The target was a bacterial nucleotidyltransferase domain-containing protein.

Target sequence: MTIKRLVLEKGKLVFEKFGIRKVILFGSVADNLCHERSDLDILVMPLSNDKYWEFRHELEEALDVPIDLYTKNDDPVIVKKILSRGETLYEI

Starting nanobody, numbered sequentially along the chain: QVQLVESGGGLVQPGGSLRLSCAASGFTFSIYFMNWYRQVPGQGLEWVTSIETSGSAYYADSVKGRFTVSRDNPKSTVSLQMNSLKPEDTGVYYCMAVRKRGRRGDHWGQGTQVTVSS

Computed backbone of the complex, before any changes:
Amino acid sequence: MTIKRLVLEKGKLVFEKFGIRKVILFGSVADNLCHERSDLDILVMPLSNDKYWEFRHELEEALDVPIDLYTKNDDPVIVKKILSRGETLYEI
Amino acid sequence: QVQLVESGGGLVQPGGSLRLSCAASGFTFSIYFMNWYRQVPGQGLEWVTSIETSGSAYYADSVKGRFTVSRDNPKSTVSLQMNSLKPEDTGVYYCMAVRKRGRRGDHWGQGTQVTVSS
């Protein structure tokens, strides 16, 4: 099972629970340059600051991989790059 | 080396209060986000609260208005003031330290029991 398929199959219920409407994969996993034990680099929206750690925890439990979680509240230069270059895996 | 030690748990009646403390050592406390999680009997681990390096705090909906998290960076401690306690707050409370970015390096305490019961 590819990591992209894993995110969609095992992450979907967590996305729904937290009202996530868009999930973007980026970094080494998105580019198929991932190494063993690399963090999964994702950006999700919407996600308020007060739900960040709860969502990150539940998603890490569902996927059983470490997550490096970005939101629109992160560094706007990085967010813009992710939005322009990342792969959208989930959008409703 | 790295150590997080929770204290302050106990038995309390509904409506009562407890103050949990977490003492940290073996790492640079001031650059870590601090969290409280709880393990409710028969359920998974539940996020309770987070406090950023700056002191900005976030709470689960179930505890907002009743719980207050604070940190003392010079003393390397994080505290959780729990007021208006309910039976559903019963569980083992864990302190956890994490950096937002970089390689995974979470540090967990061993937990302190909180029991809210008549």
């Amino acid at each position: 099972m590819t990591i992209k398929r894993l995110v969609l199959e095992k992450g979907k219920l967590v996305f729904e629970k937290f009202g996530i409407r868009k999930v973007i994969l980026f970094g080494s996993v998105a580019d198929n340059l991932c190494h063993e034990r690399s963090d999964l680099d994702i950006l999700v929206m919407p996600l308020s600051n007060d739900k960040y750690w709860e969502f990150r925890h539940e998603l890490e439990e569902a996927l059983d991989v470490p997550i490096d979680l970005y939101t629109k509240n992160d560094d706007p230069v990085i967010v813009k790059k992710i939005l322009s270059r990342g792969e959208t895996l989930y959008e409703i | 080396q790295v150590q997080l030690v929770e204290s302050g748990g106990g038995l309390v009646q509904p409506g009562g209060s407890l103050r949990l403390s977490c003492a940290a050592s073996g790492f640079t406390f001031s650059i870590y986000f601090m969290n409280w999680y709880r393990q409710v009997p028969g359920q998974g681990l539940e996020w309770v609260t987070s406090i950023e390096t700056s002191g900005s705090a976030y709470y689960a909906d179930s505890v907002k208005g009743r719980f207050t998290v604070s940190r003392d960076n010079p003393k390397s401690t994080v505290s959780l003031q729990m007021n208006s306690l309910k039976p559903e707050d019963t569980g083992v409370y864990y302190c956890m330290a994490v950096r937002k970015r970089g390689r995974r390096g979470d540090h967990w305490g061993q937990g302190t029991q909180v029991t809210v019961s008549s």

All structures and binding changes described here were computed, with each variant judged on its predicted interface rather than by experiment.

## Round 1

The mutations F33I/Y58G/V98W were predicted to destabilize the complex relative to the starting design, the first baseline. The binder's Phe33 and Val98 had packed against target Trp53, and its Tyr58 against target Asn49 and Asp50. The variant had no reliable pose, so crowding around Trp53 and lost aromatic contact were only possible explanations.

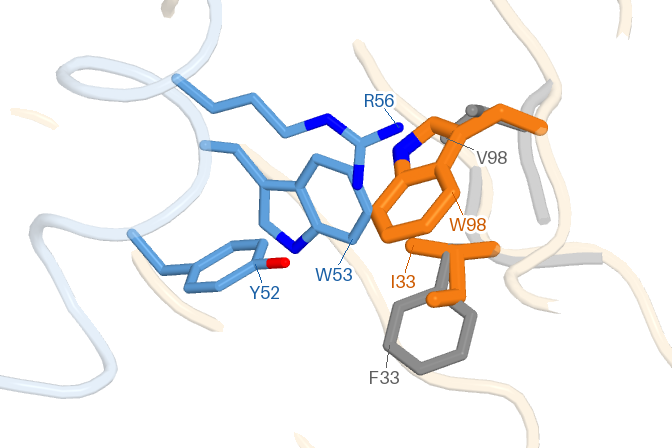
V98W and F33I overlaid on the baseline pose near target Tyr52, Trp53 and Arg56, with old side chains gray, new ones orange and target residues blue. Each close-up shows one of several predicted models, with close polar atoms joined by dashes; the text counts only contacts that most of the models share.

## Round 2

For F33W/Y59N/R101I, the predicted effect was negative. Binder Arg101, in CDR3, had formed salt bridges with target Asp68 and Asp74, hydrogen-bonded to the Leu69 backbone and packed on Tyr70. Isoleucine cannot supply those polar interactions, but the model could not place this variant confidently, leaving the cause open.

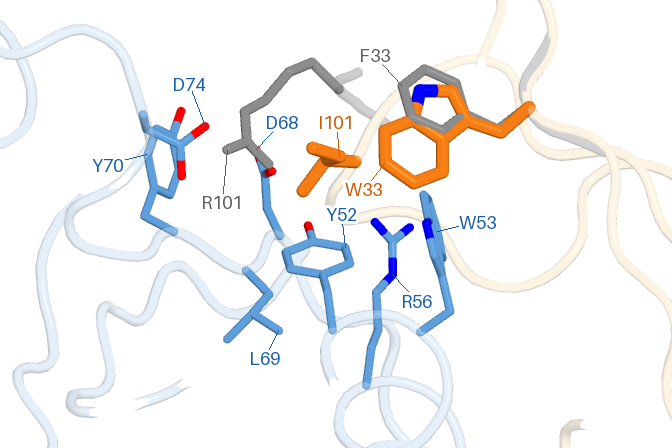
R101I and F33W on the baseline pose, with target Trp53, Asp68, Tyr70 and Asp74.

## Round 3

R101G/G102T was predicted to destabilize the complex. Binder Gly102 had only grazed target Asp39 and Asp68. Removing the Arg101 side chain while stiffening its neighbor may have unsettled the loop, although no dependable pose showed this.

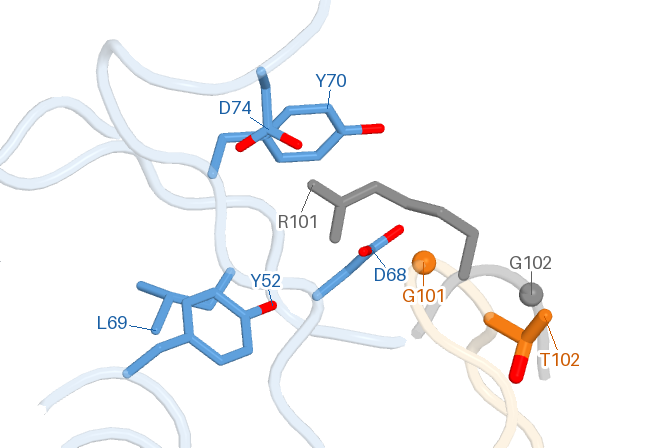
R101G and G102T on the baseline pose beside target Asp68, Tyr70 and Asp74.

## Round 4

The predicted effect of K100R/R101N/R103I was negative. Binder Lys100 had lain against target Tyr52 and Trp53 and paired with Asp74, whereas binder Arg103 had made little contact. The mutations reduced the loop's positive charge near an acidic patch, but the new contacts were unresolved.

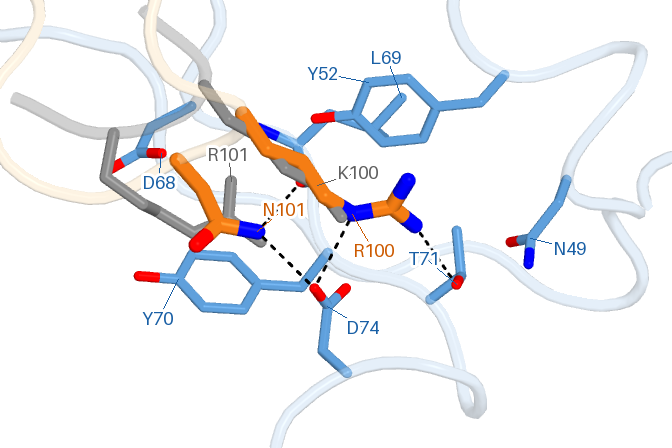
K100R and R101N with target Tyr52, Asp68, Tyr70 and Asp74.

## Round 5

F33W/Y58M/G102R was predicted to destabilize the complex. It enlarged the binder ring facing target Trp53, exchanged Tyr58 for a flexible chain and put a long side chain at a loop glycine. Without a trustworthy pose, these effects could not be separated.

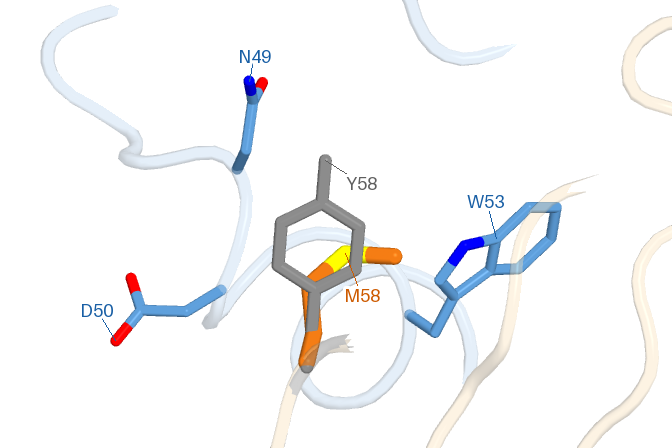
Y58M on the baseline pose near target Asn49, Asp50 and Trp53.

## Round 6

With Y58P/R104S, the predicted effect was negative. Binder Tyr58 had covered target Asn49 and Asp50, and binder Arg104 had rested on target Pro66. Proline restricts the backbone and may have distorted CDR2, though the binding geometry remained uncertain.

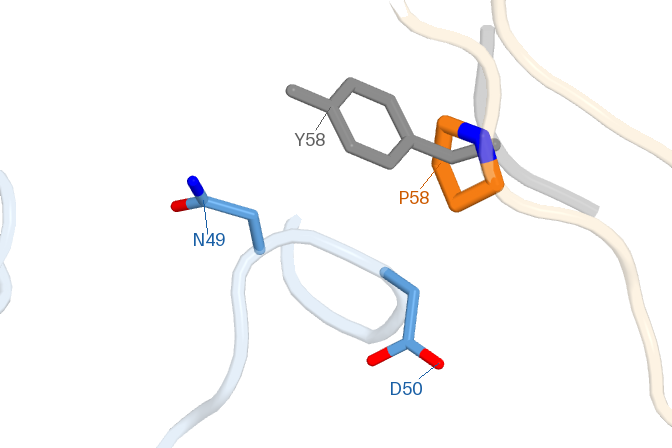
Y58P beside target Asn49 and Asp50.

## Round 7

S50A/V98A was predicted to stabilize the complex greatly, and it became the baseline. Both binder positions packed against target Trp53 before and after. Dropping a hydroxyl and trimming a branched side chain plausibly gave the indole a roomier, less polar seat, though neither mutation was tested alone.

Binder Asp106 also gained a salt bridge to target Arg56. Meanwhile, binder Lys64 lost its pairing with target Asp50, and binder Lys100 its polar links to target Arg56 and Asp74, suggesting that these were expendable.

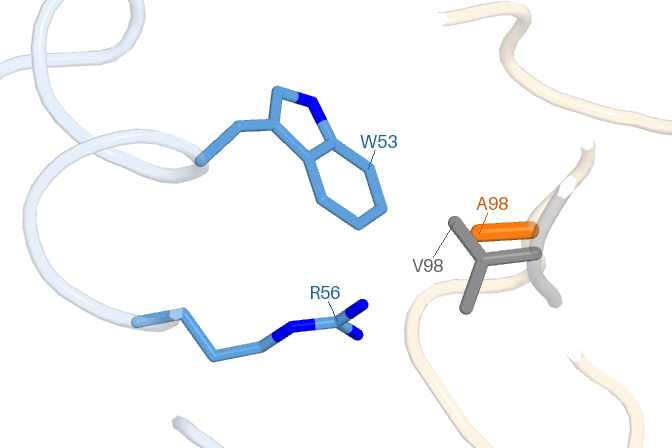
V98A next to target Trp53 and Arg56.

## Round 8

Y58G/K100R/R103N was predicted to destabilize the complex. The binder shifted, with Arg100 engaging target Asp68, Leu69, Tyr70 and Asp74 in place of Tyr52 and Trp53. Gly58 and Asn103 made scant contact. The new polar bonds apparently failed to offset the separation of binder Phe33 from target Trp53, and of binder Tyr37 and Leu45 from target His57.

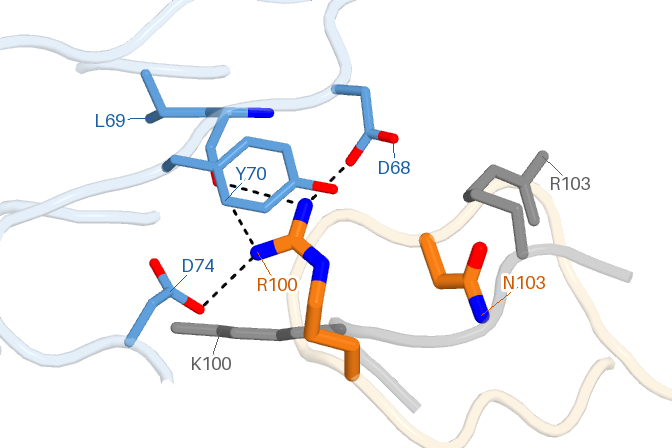
K100R and R103N, with the old binder overlaid on the new pose, near target Asp68, Tyr70 and Asp74.

## Round 9

The predicted effect of Y58V/K100R was negative. Binder Arg100 packed on target Tyr52 and Trp53, as lysine had. Val58 kept contact with target Asp50 but not Asn49, so reduced coverage was a plausible cause.

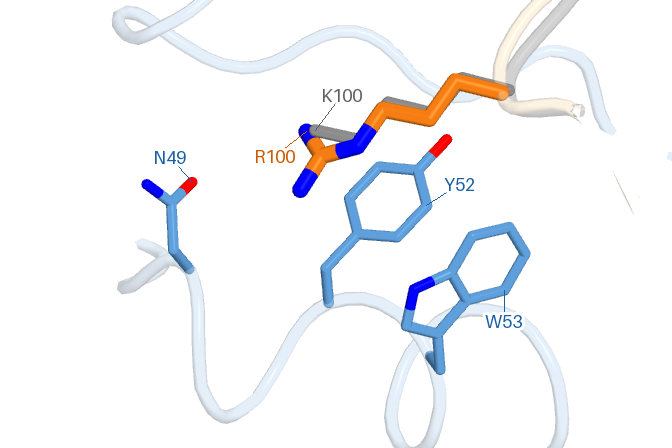
K100R with target Asn49, Tyr52 and Trp53.

## Round 10

Y58I/R103Y was predicted to destabilize the complex. Binder Ile58 touched target Asp50 but missed Asn49, suggesting that a branched chain covered this site less well than a ring. Binder Tyr103 found no lasting partner, whereas arginine had packed on target Asp39 and Ile67.

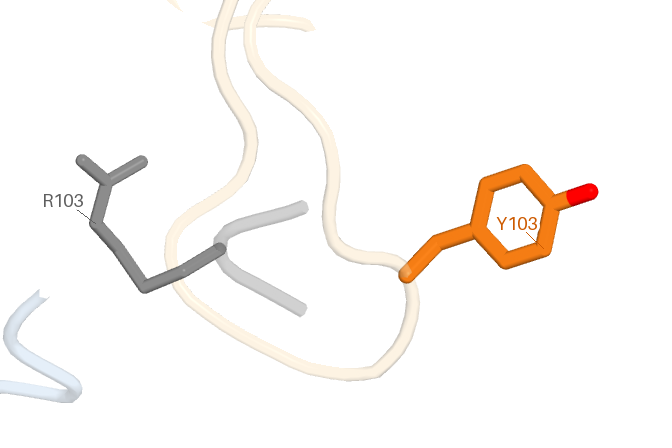
R103Y, with the old binder overlaid on the new pose and no target residue close enough to draw.

## Round 11

For A50T/K100D/R103G, the predicted effect was strongly negative. Threonine added bulk and a hydroxyl where binder Ala50 had met target Trp53. Aspartate replaced the long Lys100 chain with a short acid near the target's own acids. Either could have hurt, as could losing Arg103, but no credible pose emerged.

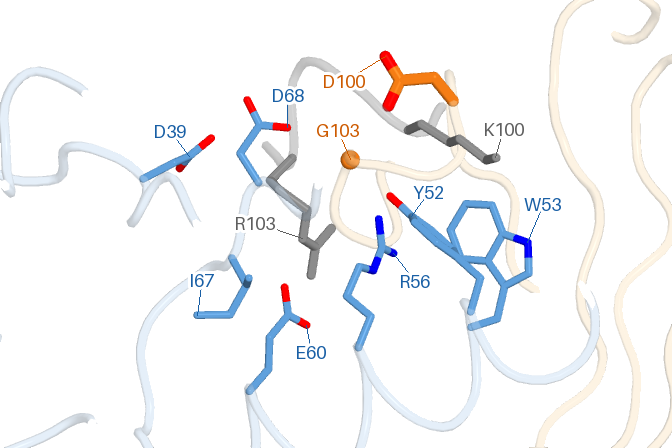
R103G and K100D on the baseline pose, with target Asp39, Tyr52, Trp53 and Ile67.

## Round 12

F33H/R101S/G105Y was predicted to stabilize the complex and was carried forward as the baseline. Binder His33 preserved ring packing on target Trp53, to which binder Glu52 gained a hydrogen bond. Ser101 gave up arginine's salt bridges and its bonds to target Tyr52 and Leu69, yet still packed on Tyr70 and hydrogen-bonded to Asp74. A positive charge there was therefore not essential in the model.

Binder position 105 had no steady contact before or after. Better polar complementarity around Trp53 may have helped, but no single mutation could be credited.

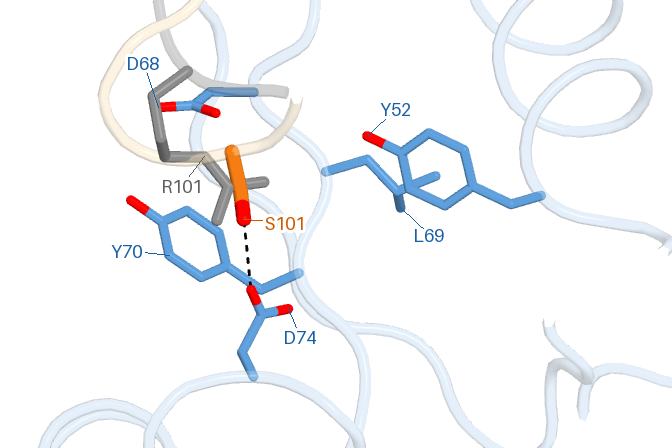
R101S among target Tyr52, Asp68, Leu69, Tyr70 and Asp74.

## Round 13

The predicted effect of Y58W/S101K/R104Y was neutral, and the baseline stood. Binder Trp58 covered target Asn49 and Asp50 as tyrosine had, while Lys101 kept the Tyr70 packing, paired with Asp74 and bonded to the Leu69 backbone. Binder Tyr104 packed on target Arg37, giving up arginine's links to Glu60 and Ile67 but also its unfavorable proximity to Arg56. Gains and losses may have canceled.

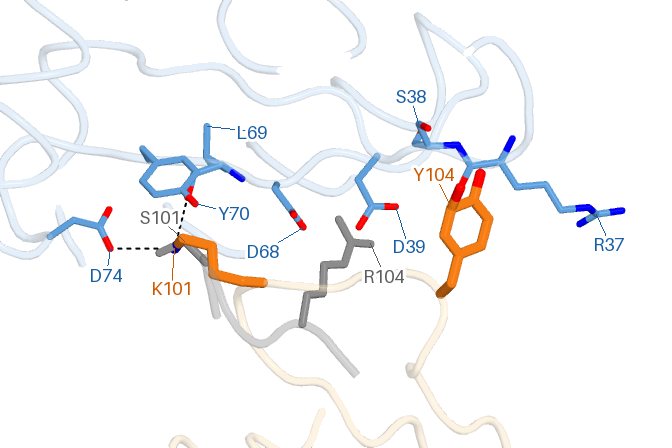
S101K and R104Y with target Arg37, Leu69, Tyr70 and Asp74.

## Round 14

Y58K/S101D/G102Y was predicted to destabilize the complex severely. Binder Lys58 gained a salt bridge to target Asp50 but lost Asn49. Asp101 and Tyr102 both disengaged, forfeiting contacts with target Tyr70 and Asp74 and a backbone hydrogen bond to Asp68. Repulsion between acids and the loss of glycine's flexibility were likely contributors.

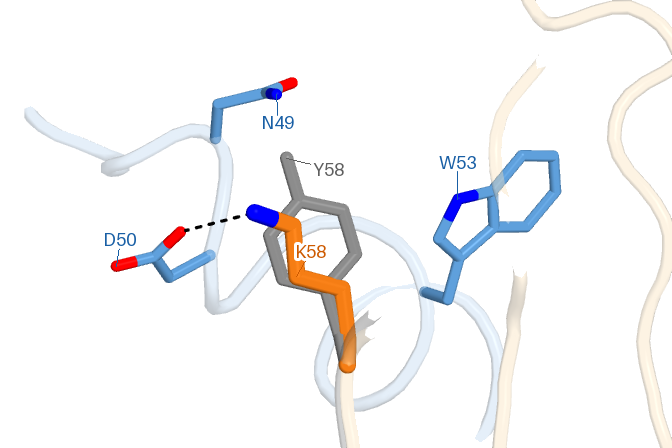
Y58K near target Asn49, Asp50 and Trp53.

## Round 15

N35E/Y58N had a strongly negative predicted effect. Binder Asn35 had packed against target Trp53, where a glutamate might have been costly to bury, and Asn58 lacked tyrosine's broad face. Both explanations were tentative, because the pose was unresolved.

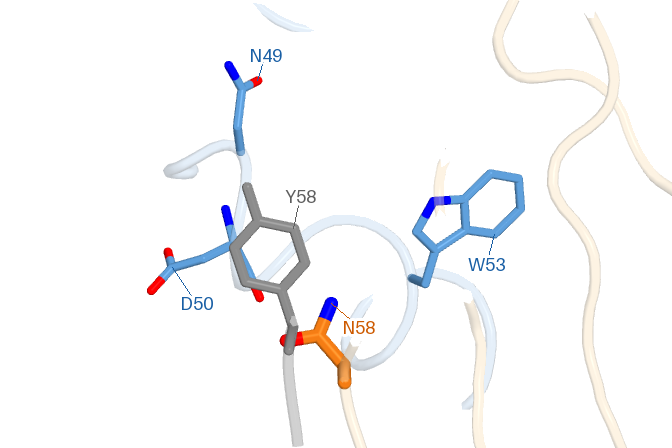
Y58N with target Asn49, Asp50 and Trp53.

## Round 16

The reversions H33F/A50S/S101R were predicted to destabilize the complex markedly. Binder Arg101 recovered its salt bridges to target Asp68 and Asp74. Phe33 and Ser50 still touched target Trp53, but binder Asn35 and Glu52 lost their contacts with it. This suggested that the fit around the indole mattered more than extra ion pairs.

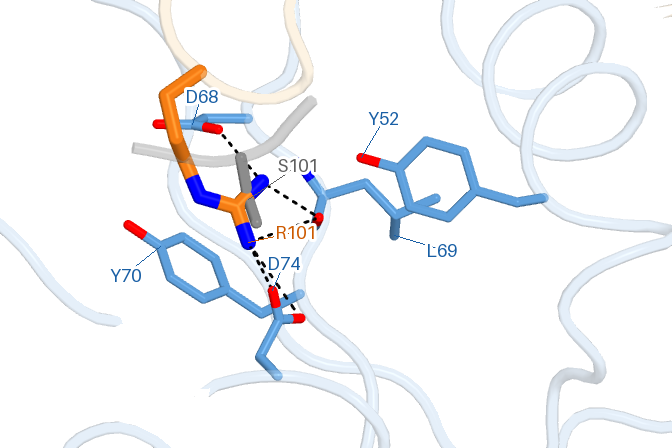
S101R beside target Asp68, Leu69, Tyr70 and Asp74.

## Round 17

The predicted effect of A50G/S101G was strongly negative. Binder Gly50 no longer reached target Trp53, and binder Glu52 and Lys100 also lost hold of it. Gly101 traded contacts with target Tyr70 and Asp74 for backbone bonds to Arg56 and Asp68. The alanine methyl may have filled space that glycine left empty.

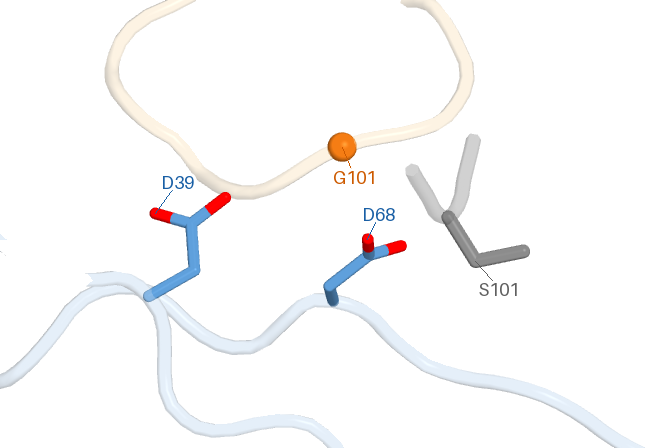
S101G, with the old binder overlaid on the new pose, near target Asp39 and Asp68.

## Round 18

N35M/M96W was predicted to destabilize the complex substantially. Binder Met35 still packed on target Trp53, while Trp96 made no steady contact where methionine had brushed target Arg56. Binder Ser101 left target Tyr70, and binder Asp61 regained a salt bridge to target Lys51. These changes did not readily explain so large a loss.

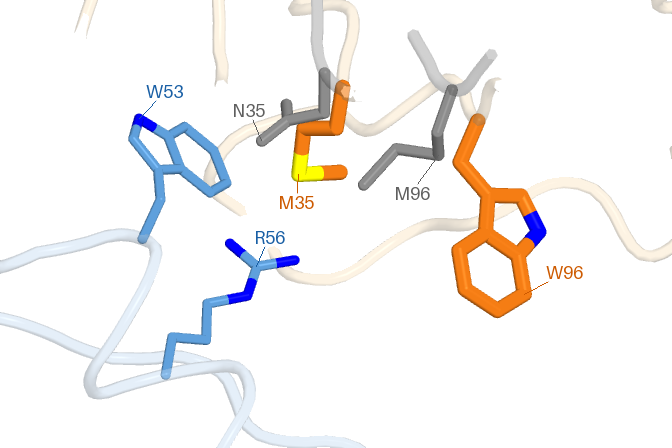
N35M and M96W near target Trp53 and Arg56.

## The resulting design

The best design was that of round 12, carrying F33H/S50A/V98A/R101S/G105Y. Its predicted binding was far better than that of the starting nanobody, although the modelled interface was only moderately confident.

Final sequence: QVQLVESGGGLVQPGGSLRLSCAASGFTFSIYHMNWYRQVPGQGLEWVTAIETSGSAYYADSVKGRFTVSRDNPKSTVSLQMNSLKPEDTGVYYCMAARKSGRRYDHWGQGTQVTVSS

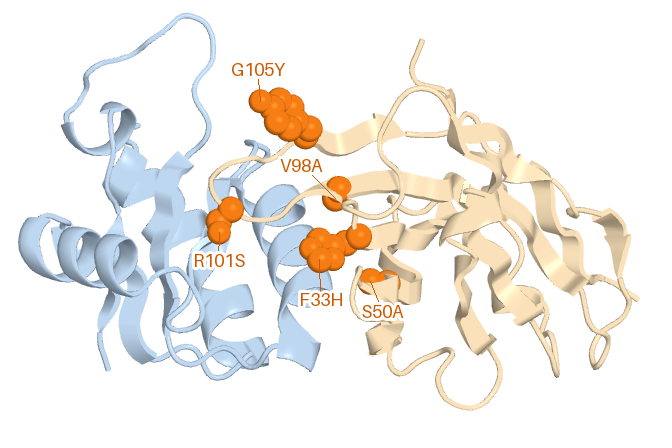
The final complex, with the target pale blue, the binder pale orange and side chains that differ from the start shown as orange spheres.

Above all, the predictions favored a close fit around target Trp53: alanines at binder positions 50 and 98, surrounded by His33, Asn35, Trp47 and Lys100, with Glu52 supplying a hydrogen bond. Framework residues Tyr37, Leu45 and Trp47 held target His57, and an aromatic ring at binder position 58 best covered target Asn49 and Asp50.

In CDR3, the predictions favored a residue at 101 that packed on target Tyr70 and bonded to Asp74, as serine or lysine did. The best design also kept Gly102 against target Asp68 and paired binder Arg104 and Asp106 with target Glu60 and Arg56, respectively.

The changes to avoid, inferred from combined mutations, were acids at binder positions 35, 100 and 101, glycine or a hydroxyl-bearing residue at 50, a nonaromatic residue at 58, and added bulk at 35, 96, 98 or 102. New salt bridges did not rescue predicted binding when the fit around Trp53 was disturbed.